Side-chain swaps in a minibinder against a DUF6673 protein

The target is a DUF6673 domain-containing protein from Eubacteriales.

Target sequence: MSLFKFGNLEAEIDFTDVLFLENLEDAKQAMKEEAARVPKTGKTADIIRAQCQCYFNFFDRVIGEGAHEEMFQGKISLNACLDAADELLKFENDEATKLNGRYSEYTIQQHGNRQQRRNYNKQHGKKQNKGNVTYYRNGNR

Starting binder sequence: SEEIRRQAVGLYGEFPELTLHLSGKDPRAAIEVQRELRASIDDPEGLRRLLERLDELRDRFEREGDPEAVRLIDELAEAIEEHIAQLEREQ

The predicted pose of the binder on its target:
């Protein structure tokens, strides 16, 4: 399991976790609804602030409350939000590639990875906690 | 201009839905479209090249039977066409 990193945030994300995937779909729907309410006219700074809030809410829903504060450090920048979205897409693609490689190579039997999978399953309990992703502050290291 | 900036902001606001939809099918295409849009946001010729890529993706997803991807691509392409027109009007 790899860490998603952006700004001061480091988060363990498993794109094969059902609770995570269900939460991701909910977050996408919420972002679509919030984006539809962003003003299309008015001061550009107000529009950008509203769009950034959509991204902040999205990352908090996907990763956990407080995630956007660690990611963006109080900066309200559409470019930073787009950079973060790009990093999440890259991370998802990289994890998908690793998963495909593991299935292609499992007949080789080179690593005992069952302990990692068992520990992952212990980390993902009941659906009551939508914050199934563990993240860390990276600012002290 | 303010209209150009507003259109660019609008393009960025719609883009995450397309990229998240594509991430399970073709995450490389999603990454490339995002990068090309950002790199070309003030460049009509770059945006036209992006429209050609979107046409190719659209045809592919139509053949694969993914009407949601086709819809998202059409919405983005339409907004890009309006943006090109505004950029050239203000040149």
């Amino acid at each position: 399991m790899s860490l998603f990193k952006f700004g001061n945030l480091e988060a363990e994300i498993d794109f094969t976790d059902v609770l995570f995937l269900e939460n991701l779909e909910d977050a996408k729907q919420a972002m679509k609804e919030e984006a539809a309410r962003v003003p299309k006219t008015g001061k550009t700074a107000d529009i950008i602030r509203a769009q950034c809030q959509c991204y902040f809410n999205f990352f908090d829903r996907v990763i956990g409350e407080g995630a956007h504060e660690e990611m963006f450090q109080g900066k309200i920048s559409l470019n930073a939000c787009l950079d973060a979205a790009d990093e999440l897409l890259k991370f998802e693609n990289d994890e998908a590639t690793k998963l495909n490689g593991r299935y292609s190579e499992y007949t080789i039997q080179q690593h005992g990875n069952r302990q990692q999978r068992r520990n992952y399953n212990k980390q993902h309990g009941k659906k009551q906690n939508k914050g199934n992703v563990t993240y860390y502050r990276n600012g002290n290291r | 201009s303010e209209e150009i900036r507003r259109q660019a902001v609008g393009l960025y606001g719609e883009f995450p839905e397309l990229t998240l939809h594509l991430s399970g099918k073709d995450p490389r295409a999603a990454i490339e479209v995002q990068r090309e849009l950002r790199a070309s946001i003030d460049d009509p010729e770059g945006l036209r090249r992006l429209l050609e890529r979107l046409d190719e993706l659209r045809d592919r997803f139509e053949r694969e039977g993914d009407p949601e991807a086709v819809r998202l691509i059409d919405e983005l392409a339409e907004a890009i066409e309006e943006h090109i027109a505004q950029l050239e009007r203000e040149q």

All structures here are computed models of target and binder together, and the binding outcomes are predictions drawn from them, not measurements.

Gln34Val, in the binder's second helix, has no predicted effect on binding. Glutamine hydrogen-bonds to the backbone of the target's Leu82 and rests against its Asp86, whereas the shorter valine only grazes Asp86 and Leu89. The lost bond appears to matter little, and the starting design remains the current lead.

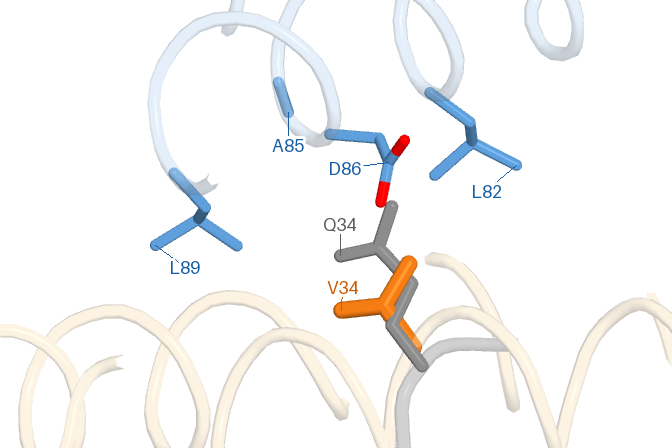
Gln34Val beside the target's Leu82, Ala85, Asp86 and Leu89, with the old side chain gray, the new one orange and target residues blue. Each close-up shows one of several predicted models, with close polar atoms joined by dashes; a bond that most other predictions lack is treated as absent in the text.

According to the model, Gly10Gln/Ser23Lys/Pro27His likely diminishes binding. In the lead, Gly10 has no steady partner, Ser23 skims the target's Leu89 and Glu92, and Pro27 lies against its Asn93. Larger side chains may crowd this surface, but the variant cannot be placed reliably and no single swap can be blamed. It is set aside.

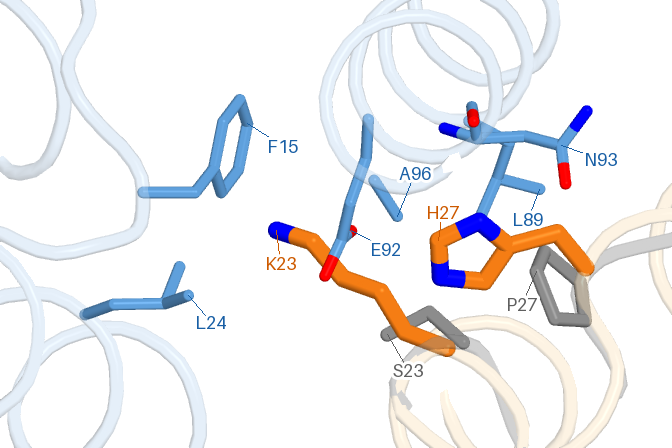
Ser23Lys and Pro27His, overlaid on the earlier pose, near the target's Leu89, Glu92, Asn93 and Ala96.

With Arg38Tyr, predicted binding deteriorates versus the current lead. This second-helix arginine lays its chain against the target's Leu82 and forms a salt bridge with its Asp83. Tyrosine cannot supply the positive charge, which may be why the model finds no dependable pose. Arginine stays.

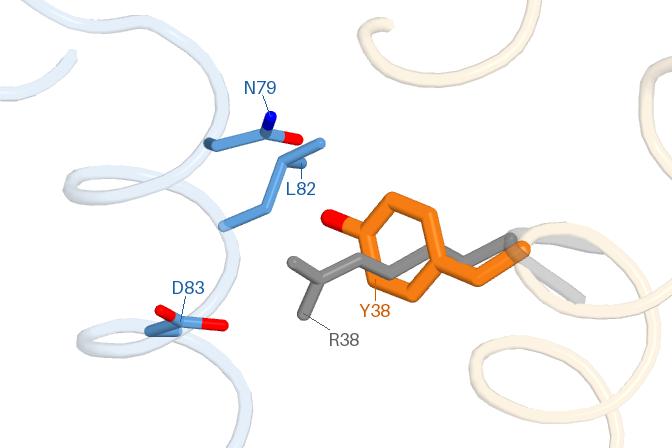
Arg38Tyr, overlaid on the earlier pose, with the target's Asn79, Leu82 and Asp83.

If Val9Ala/Glu17Ile is made in the first helix, binding is likely to be comparable. Alanine loses valine's contact with the target's Ile48 but keeps the backbone hydrogen bond to its Gln51. Isoleucine retains the contact with the target's Lys32 and adds Ala35, while the binder's Gln34 gains the target's Leu89. Gains and losses may cancel, and neither swap is kept.

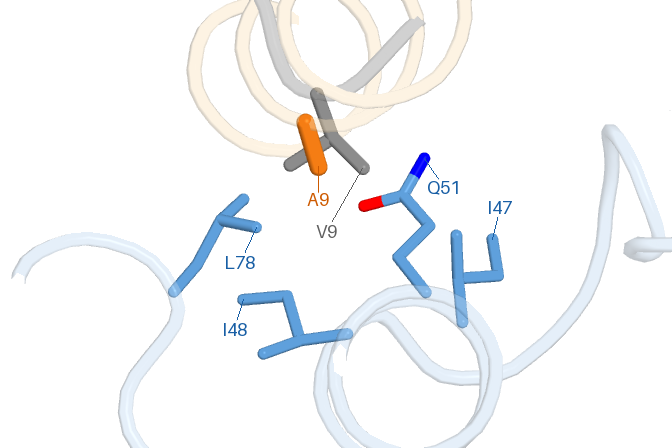
Val9Ala among the target's Ile47, Ile48, Gln51 and Leu78.

Arg6Glu/Arg35His is predicted to be unfavorable for binding, and is dropped. In the lead, Arg6 on the first helix has no steady target contact, and Arg35 on the second sits near the like charge of the target's Lys90. Removing that repulsion might seem helpful, yet the variant has no well-defined pose. The old contacts do not explain the result.

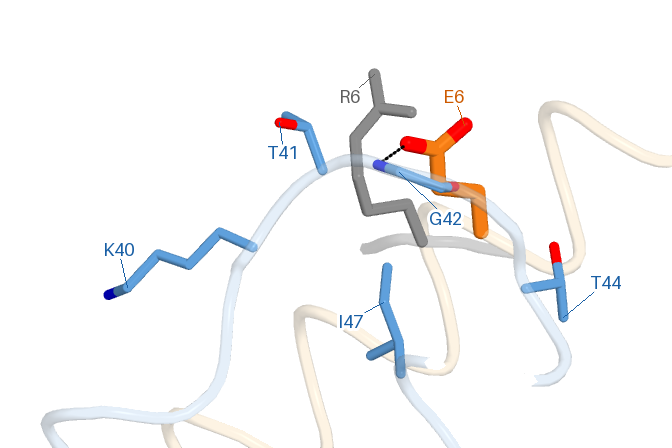
Arg6Glu near the target's Lys40, Thr41, Gly42, Thr44 and Ile47.

Against this target, Gly10Ile/Pro27Ala is computed to be favorable. Isoleucine gives the first helix a side chain to press against Lys40 in a target loop, while alanine weakens the contact with the target's Asn93. The binder's Val9, Glu14 and Arg35 also gain contacts with the target's Ile47, Lys40 and Asp86 respectively, Glu14 through a salt bridge. Better seating against the loop is a plausible cause, although the swaps are not separated. This variant becomes the current lead.

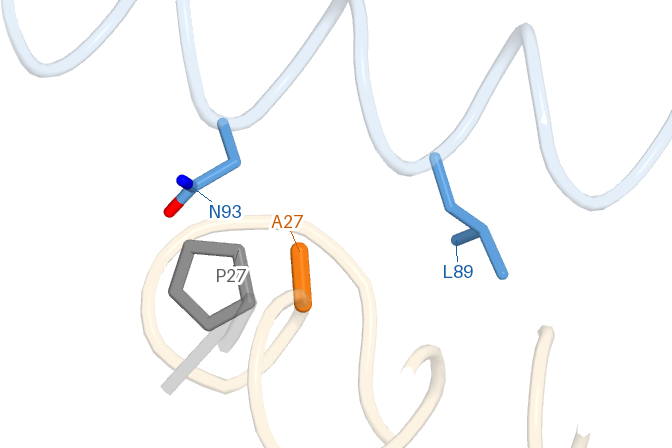
Pro27Ala beside the target's Leu89 and Asn93.

The model suggests that Arg35Phe greatly diminishes binding. In the current lead, Arg35 both rests on the target's Asp86 and forms a salt bridge with it. An uncharged ring is a poor partner for a carboxylate, which probably accounts for the failure to dock convincingly. Arginine is retained.

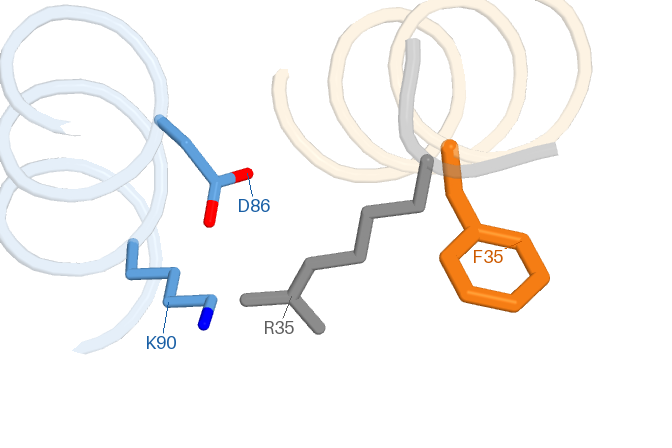
Arg35Phe with the target's Asp86 and Lys90.

With Arg6Tyr/Glu68Asp, predicted binding falls far below that of the current lead. Arg6 now hydrogen-bonds to the backbone of the target's Lys40 and lies along its Ile47, while Glu68, on the binder's fourth helix, pairs with the target's Lys32. Tyrosine may be unable to copy that bond, and aspartate may be too short for the salt bridge. With no reliable pose to distinguish these causes, both swaps are discarded.

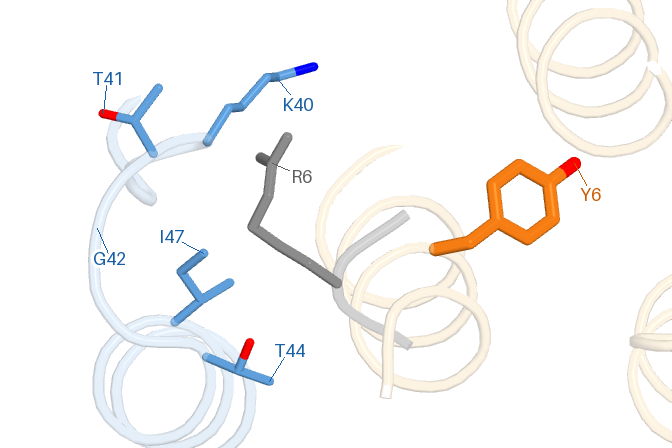
Arg6Tyr, overlaid on the earlier pose, near the target's Lys40, Thr41, Gly42, Thr44 and Ile47.

If Ile10Thr/Tyr12Arg is made, binding is likely to be much poorer. Ile10 leans on the target's Lys40, and Tyr12, also in the first helix, covers its Leu78 and Leu82. Putting a charge against those leucines is a reasonable suspect, but threonine may contribute, and the variant's placement is uncertain. The lead is unchanged.

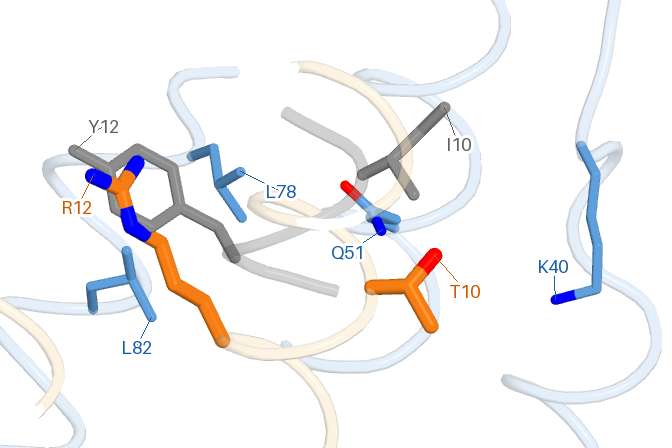
Ile10Thr and Tyr12Arg with the target's Lys40, Gln51, Leu78 and Leu82.

Ile31Glu is predicted to be neutral for binding. On the second helix, isoleucine contacts the target's Leu89 and Lys90; glutamate keeps Lys90 and trades Leu89 for a hydrogen bond to Asn93. The binder's Gln34 and Arg38 gain hydrogen bonds, but its Arg35 loses the target's Asp86 and its Ile10 loses Lys40. The exchanges seem to balance, and isoleucine stays.

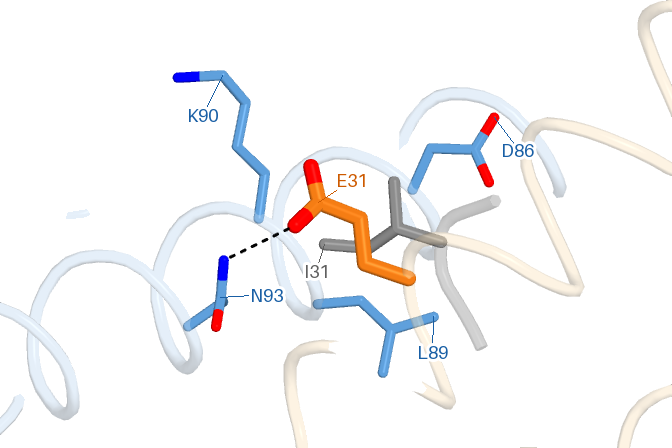
Ile31Glu among the target's Asp86, Leu89, Lys90 and Asn93.

For this target, Gln34Phe is favorable in the prediction. The hydrogen bond to the backbone of the target's Leu82 gives way to a ring spread across its Leu82, Ala85, Asp86 and Leu89. Since valine made no difference here earlier, this largely nonpolar patch seems to reward a side chain big enough to cover it. Phe34 joins the current lead.

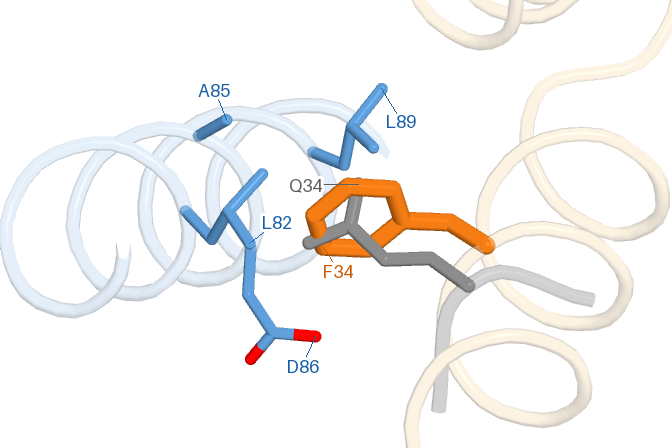
Gln34Phe against the target's Leu82, Ala85, Asp86 and Leu89.

Going by the model, Ile10Asn likely enhances binding. Asparagine keeps the contact with the target's Lys40 and adds a hydrogen bond to that residue's backbone. Loops often leave backbone groups exposed, so a short amide plausibly suits this site in the present design. The swap is carried forward.

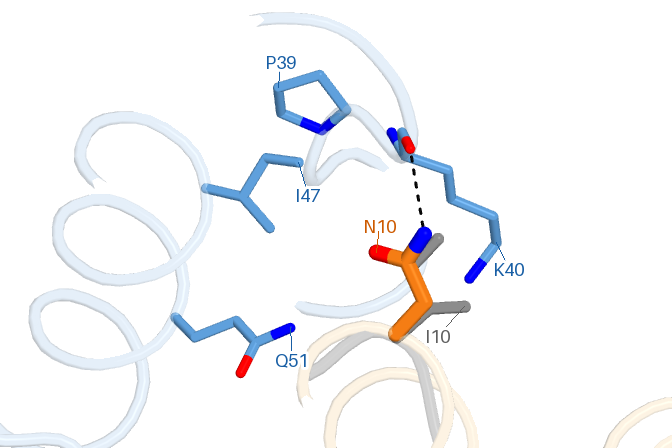
Ile10Asn near the target's Pro39, Lys40, Ile47 and Gln51.

With Glu17Gln/Ala27Pro, predicted binding improves greatly over the current lead. Glutamine still lies against the target's Lys32 and now hydrogen-bonds to its backbone, using an amide donor that glutamate lacks. The restored proline touches the target's Asn93, as alanine does in the lead, and may steady the start of the second helix. The binder's Phe15 also comes to rest on the target's Tyr55, Ala85 and Leu89. Credit cannot be divided, and both swaps are adopted.

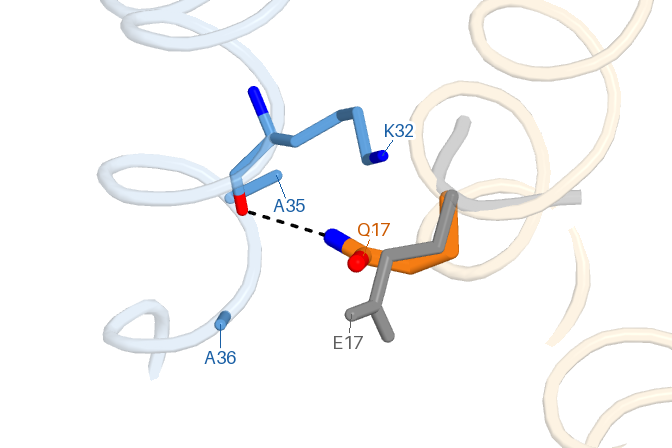
Glu17Gln beside the target's Lys32, Ala35 and Ala36.

If Arg28Ala/Ile31Phe is made, binding is expected to be far poorer. Arg28 only brushes the target's Asn93, whereas Ala28 bonds to it through the backbone, and Phe31 meets the same Leu89 and Lys90 as isoleucine. Farther away, the binder's Leu20 gains the target's Phe58, but its Phe15 loses the contacts just acquired. The pair may shift how the helices sit, and it is not kept.

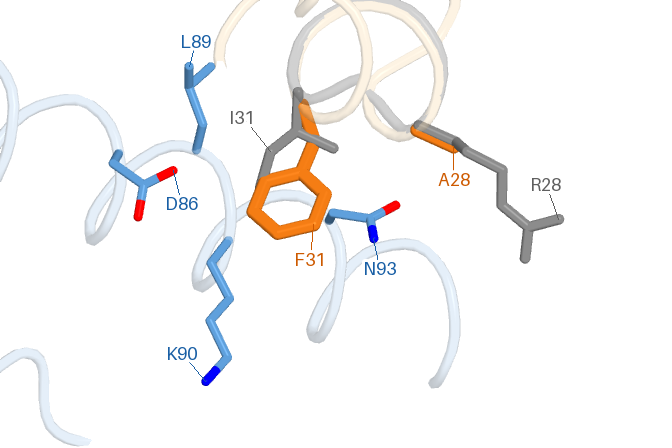
Arg28Ala and Ile31Phe with the target's Asp86, Leu89, Lys90 and Asn93.

Asn10Ile is modeled as unfavorable for binding. Isoleucine still touches the target's Lys40 but cannot hydrogen-bond to its backbone. The binder's Phe15 also slips off the target's Ala85 and Leu89, and its Pro16 off Ala35, although Arg38 gains a hydrogen bond. This agrees with the earlier preference for asparagine, which stays.

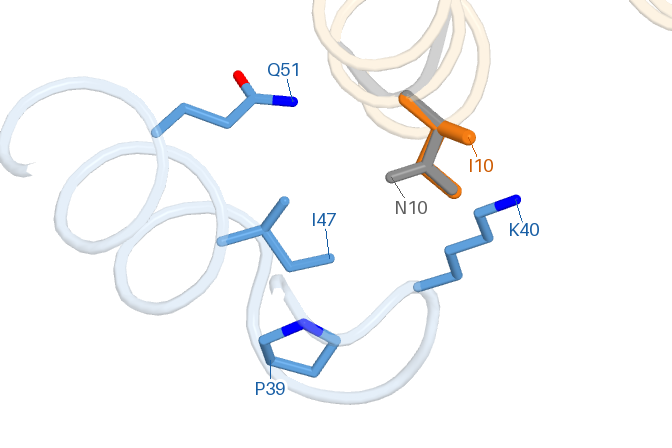
Asn10Ile near the target's Pro39, Lys40, Ile47 and Gln51.

Against the target, Glu14Trp is predicted to be strongly unfavorable. This first-helix glutamate forms a salt bridge with the target's Lys40. Tryptophan removes the charge and adds bulk beside the loop, either of which could explain why no credible pose emerges. Glutamate remains.

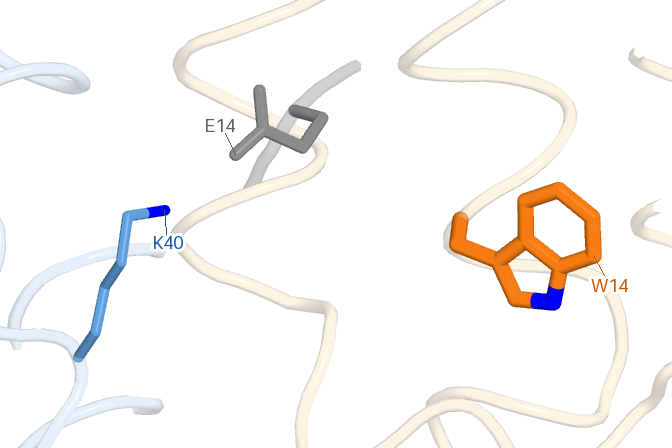
Glu14Trp, overlaid on the earlier pose, beside the target's Lys40.

In the model, Asn10Ile/Phe15Leu/His83Arg likely enhances binding. Position 10 again loses its hydrogen bond to the target's Lys40, Leu15 keeps none of phenylalanine's steady contacts, and position 83, on the fourth helix, has no steady target partner before or after. The binder's Gln17 gains the target's Ala35 but loses its backbone bond to Lys32, and Leu20 trades Lys32 for Phe58, among other shifts. These contacts do not readily explain the gain. Because Asn10Ile alone was unfavorable, the benefit presumably depends on one or both of its companions. All three swaps enter the current lead.

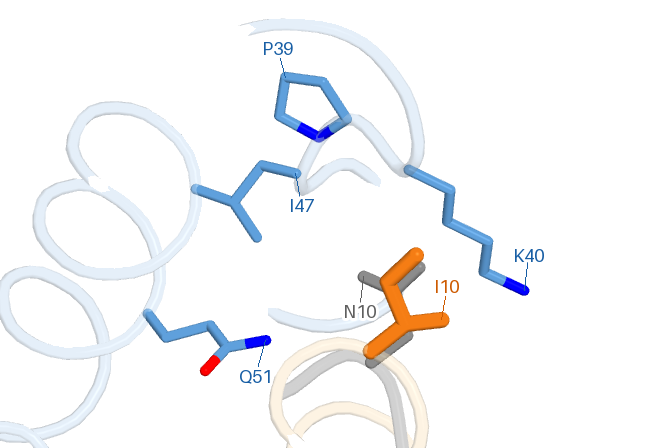
Asn10Ile with the target's Pro39, Lys40, Ile47 and Gln51.

With Gln17Ser, predicted binding holds steady versus the current lead. Glutamine lies against the target's Lys32 and Ala35, while serine scarcely reaches Lys32. Those contacts seem dispensable in this setting, and the lead keeps glutamine.

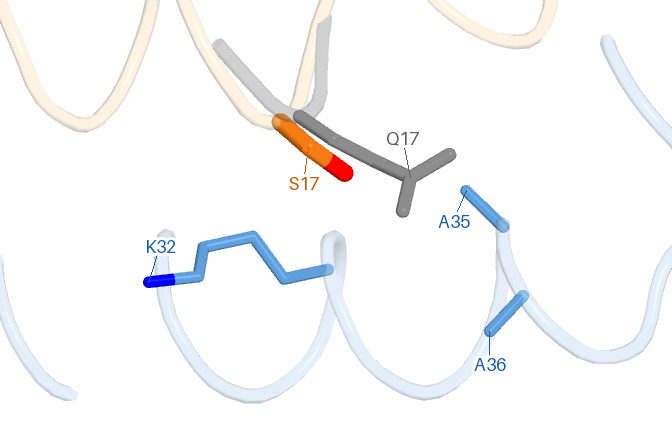
Gln17Ser beside the target's Lys32, Ala35 and Ala36.

The best design overall differs from the start by Gly10Ile/Phe15Leu/Glu17Gln/Gln34Phe/His83Arg. It has a confidently modeled interface and is predicted to bind far better than the starting design.

Final binder sequence: SEEIRRQAVILYGELPQLTLHLSGKDPRAAIEVFRELRASIDDPEGLRRLLERLDELRDRFEREGDPEAVRLIDELAEAIEERIAQLEREQ

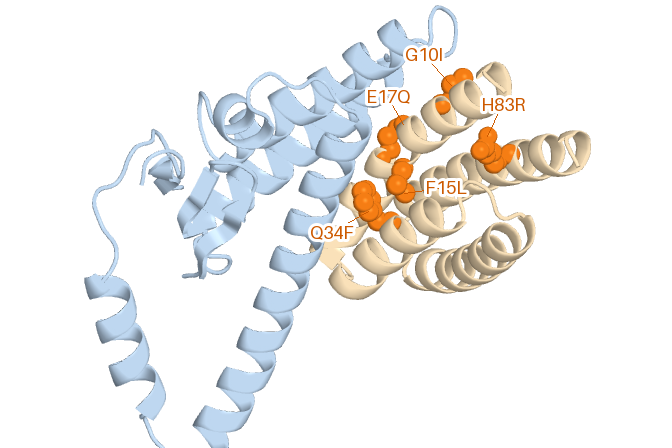
The whole final complex, with the target pale blue, the binder pale orange and side chains that differ from the start as orange spheres.

The predictions favor a binder whose first two helices cover the target's nonpolar surface and pair with the charges around it. A large hydrophobic ring at binder position 34 suits the patch around the target's Leu82, Ala85 and Leu89, next to where the binder's Tyr12 covers Leu78 and Leu82. The binder's Val9, Pro16, Leu20, Pro27 and Ile31 supply further packing, though not all are tested individually.

Among charged residues, the models favor arginine at binder positions 35 and 38, facing the target's Asp86 and Asp83, and glutamate at 14, facing its Lys40. The binder's Arg6, bonded to the Lys40 loop, and Glu68, paired with the target's Lys32, also look worth keeping, on evidence from combined swaps only. Position 10 favors a side chain that meets Lys40, with the choice of asparagine or isoleucine depending on the rest of the binder, while position 17 is more tolerant. The clearest thing to avoid is replacing a salt-bridging residue with an aromatic one, which lowers predicted binding at positions 14, 35 and 38 alike.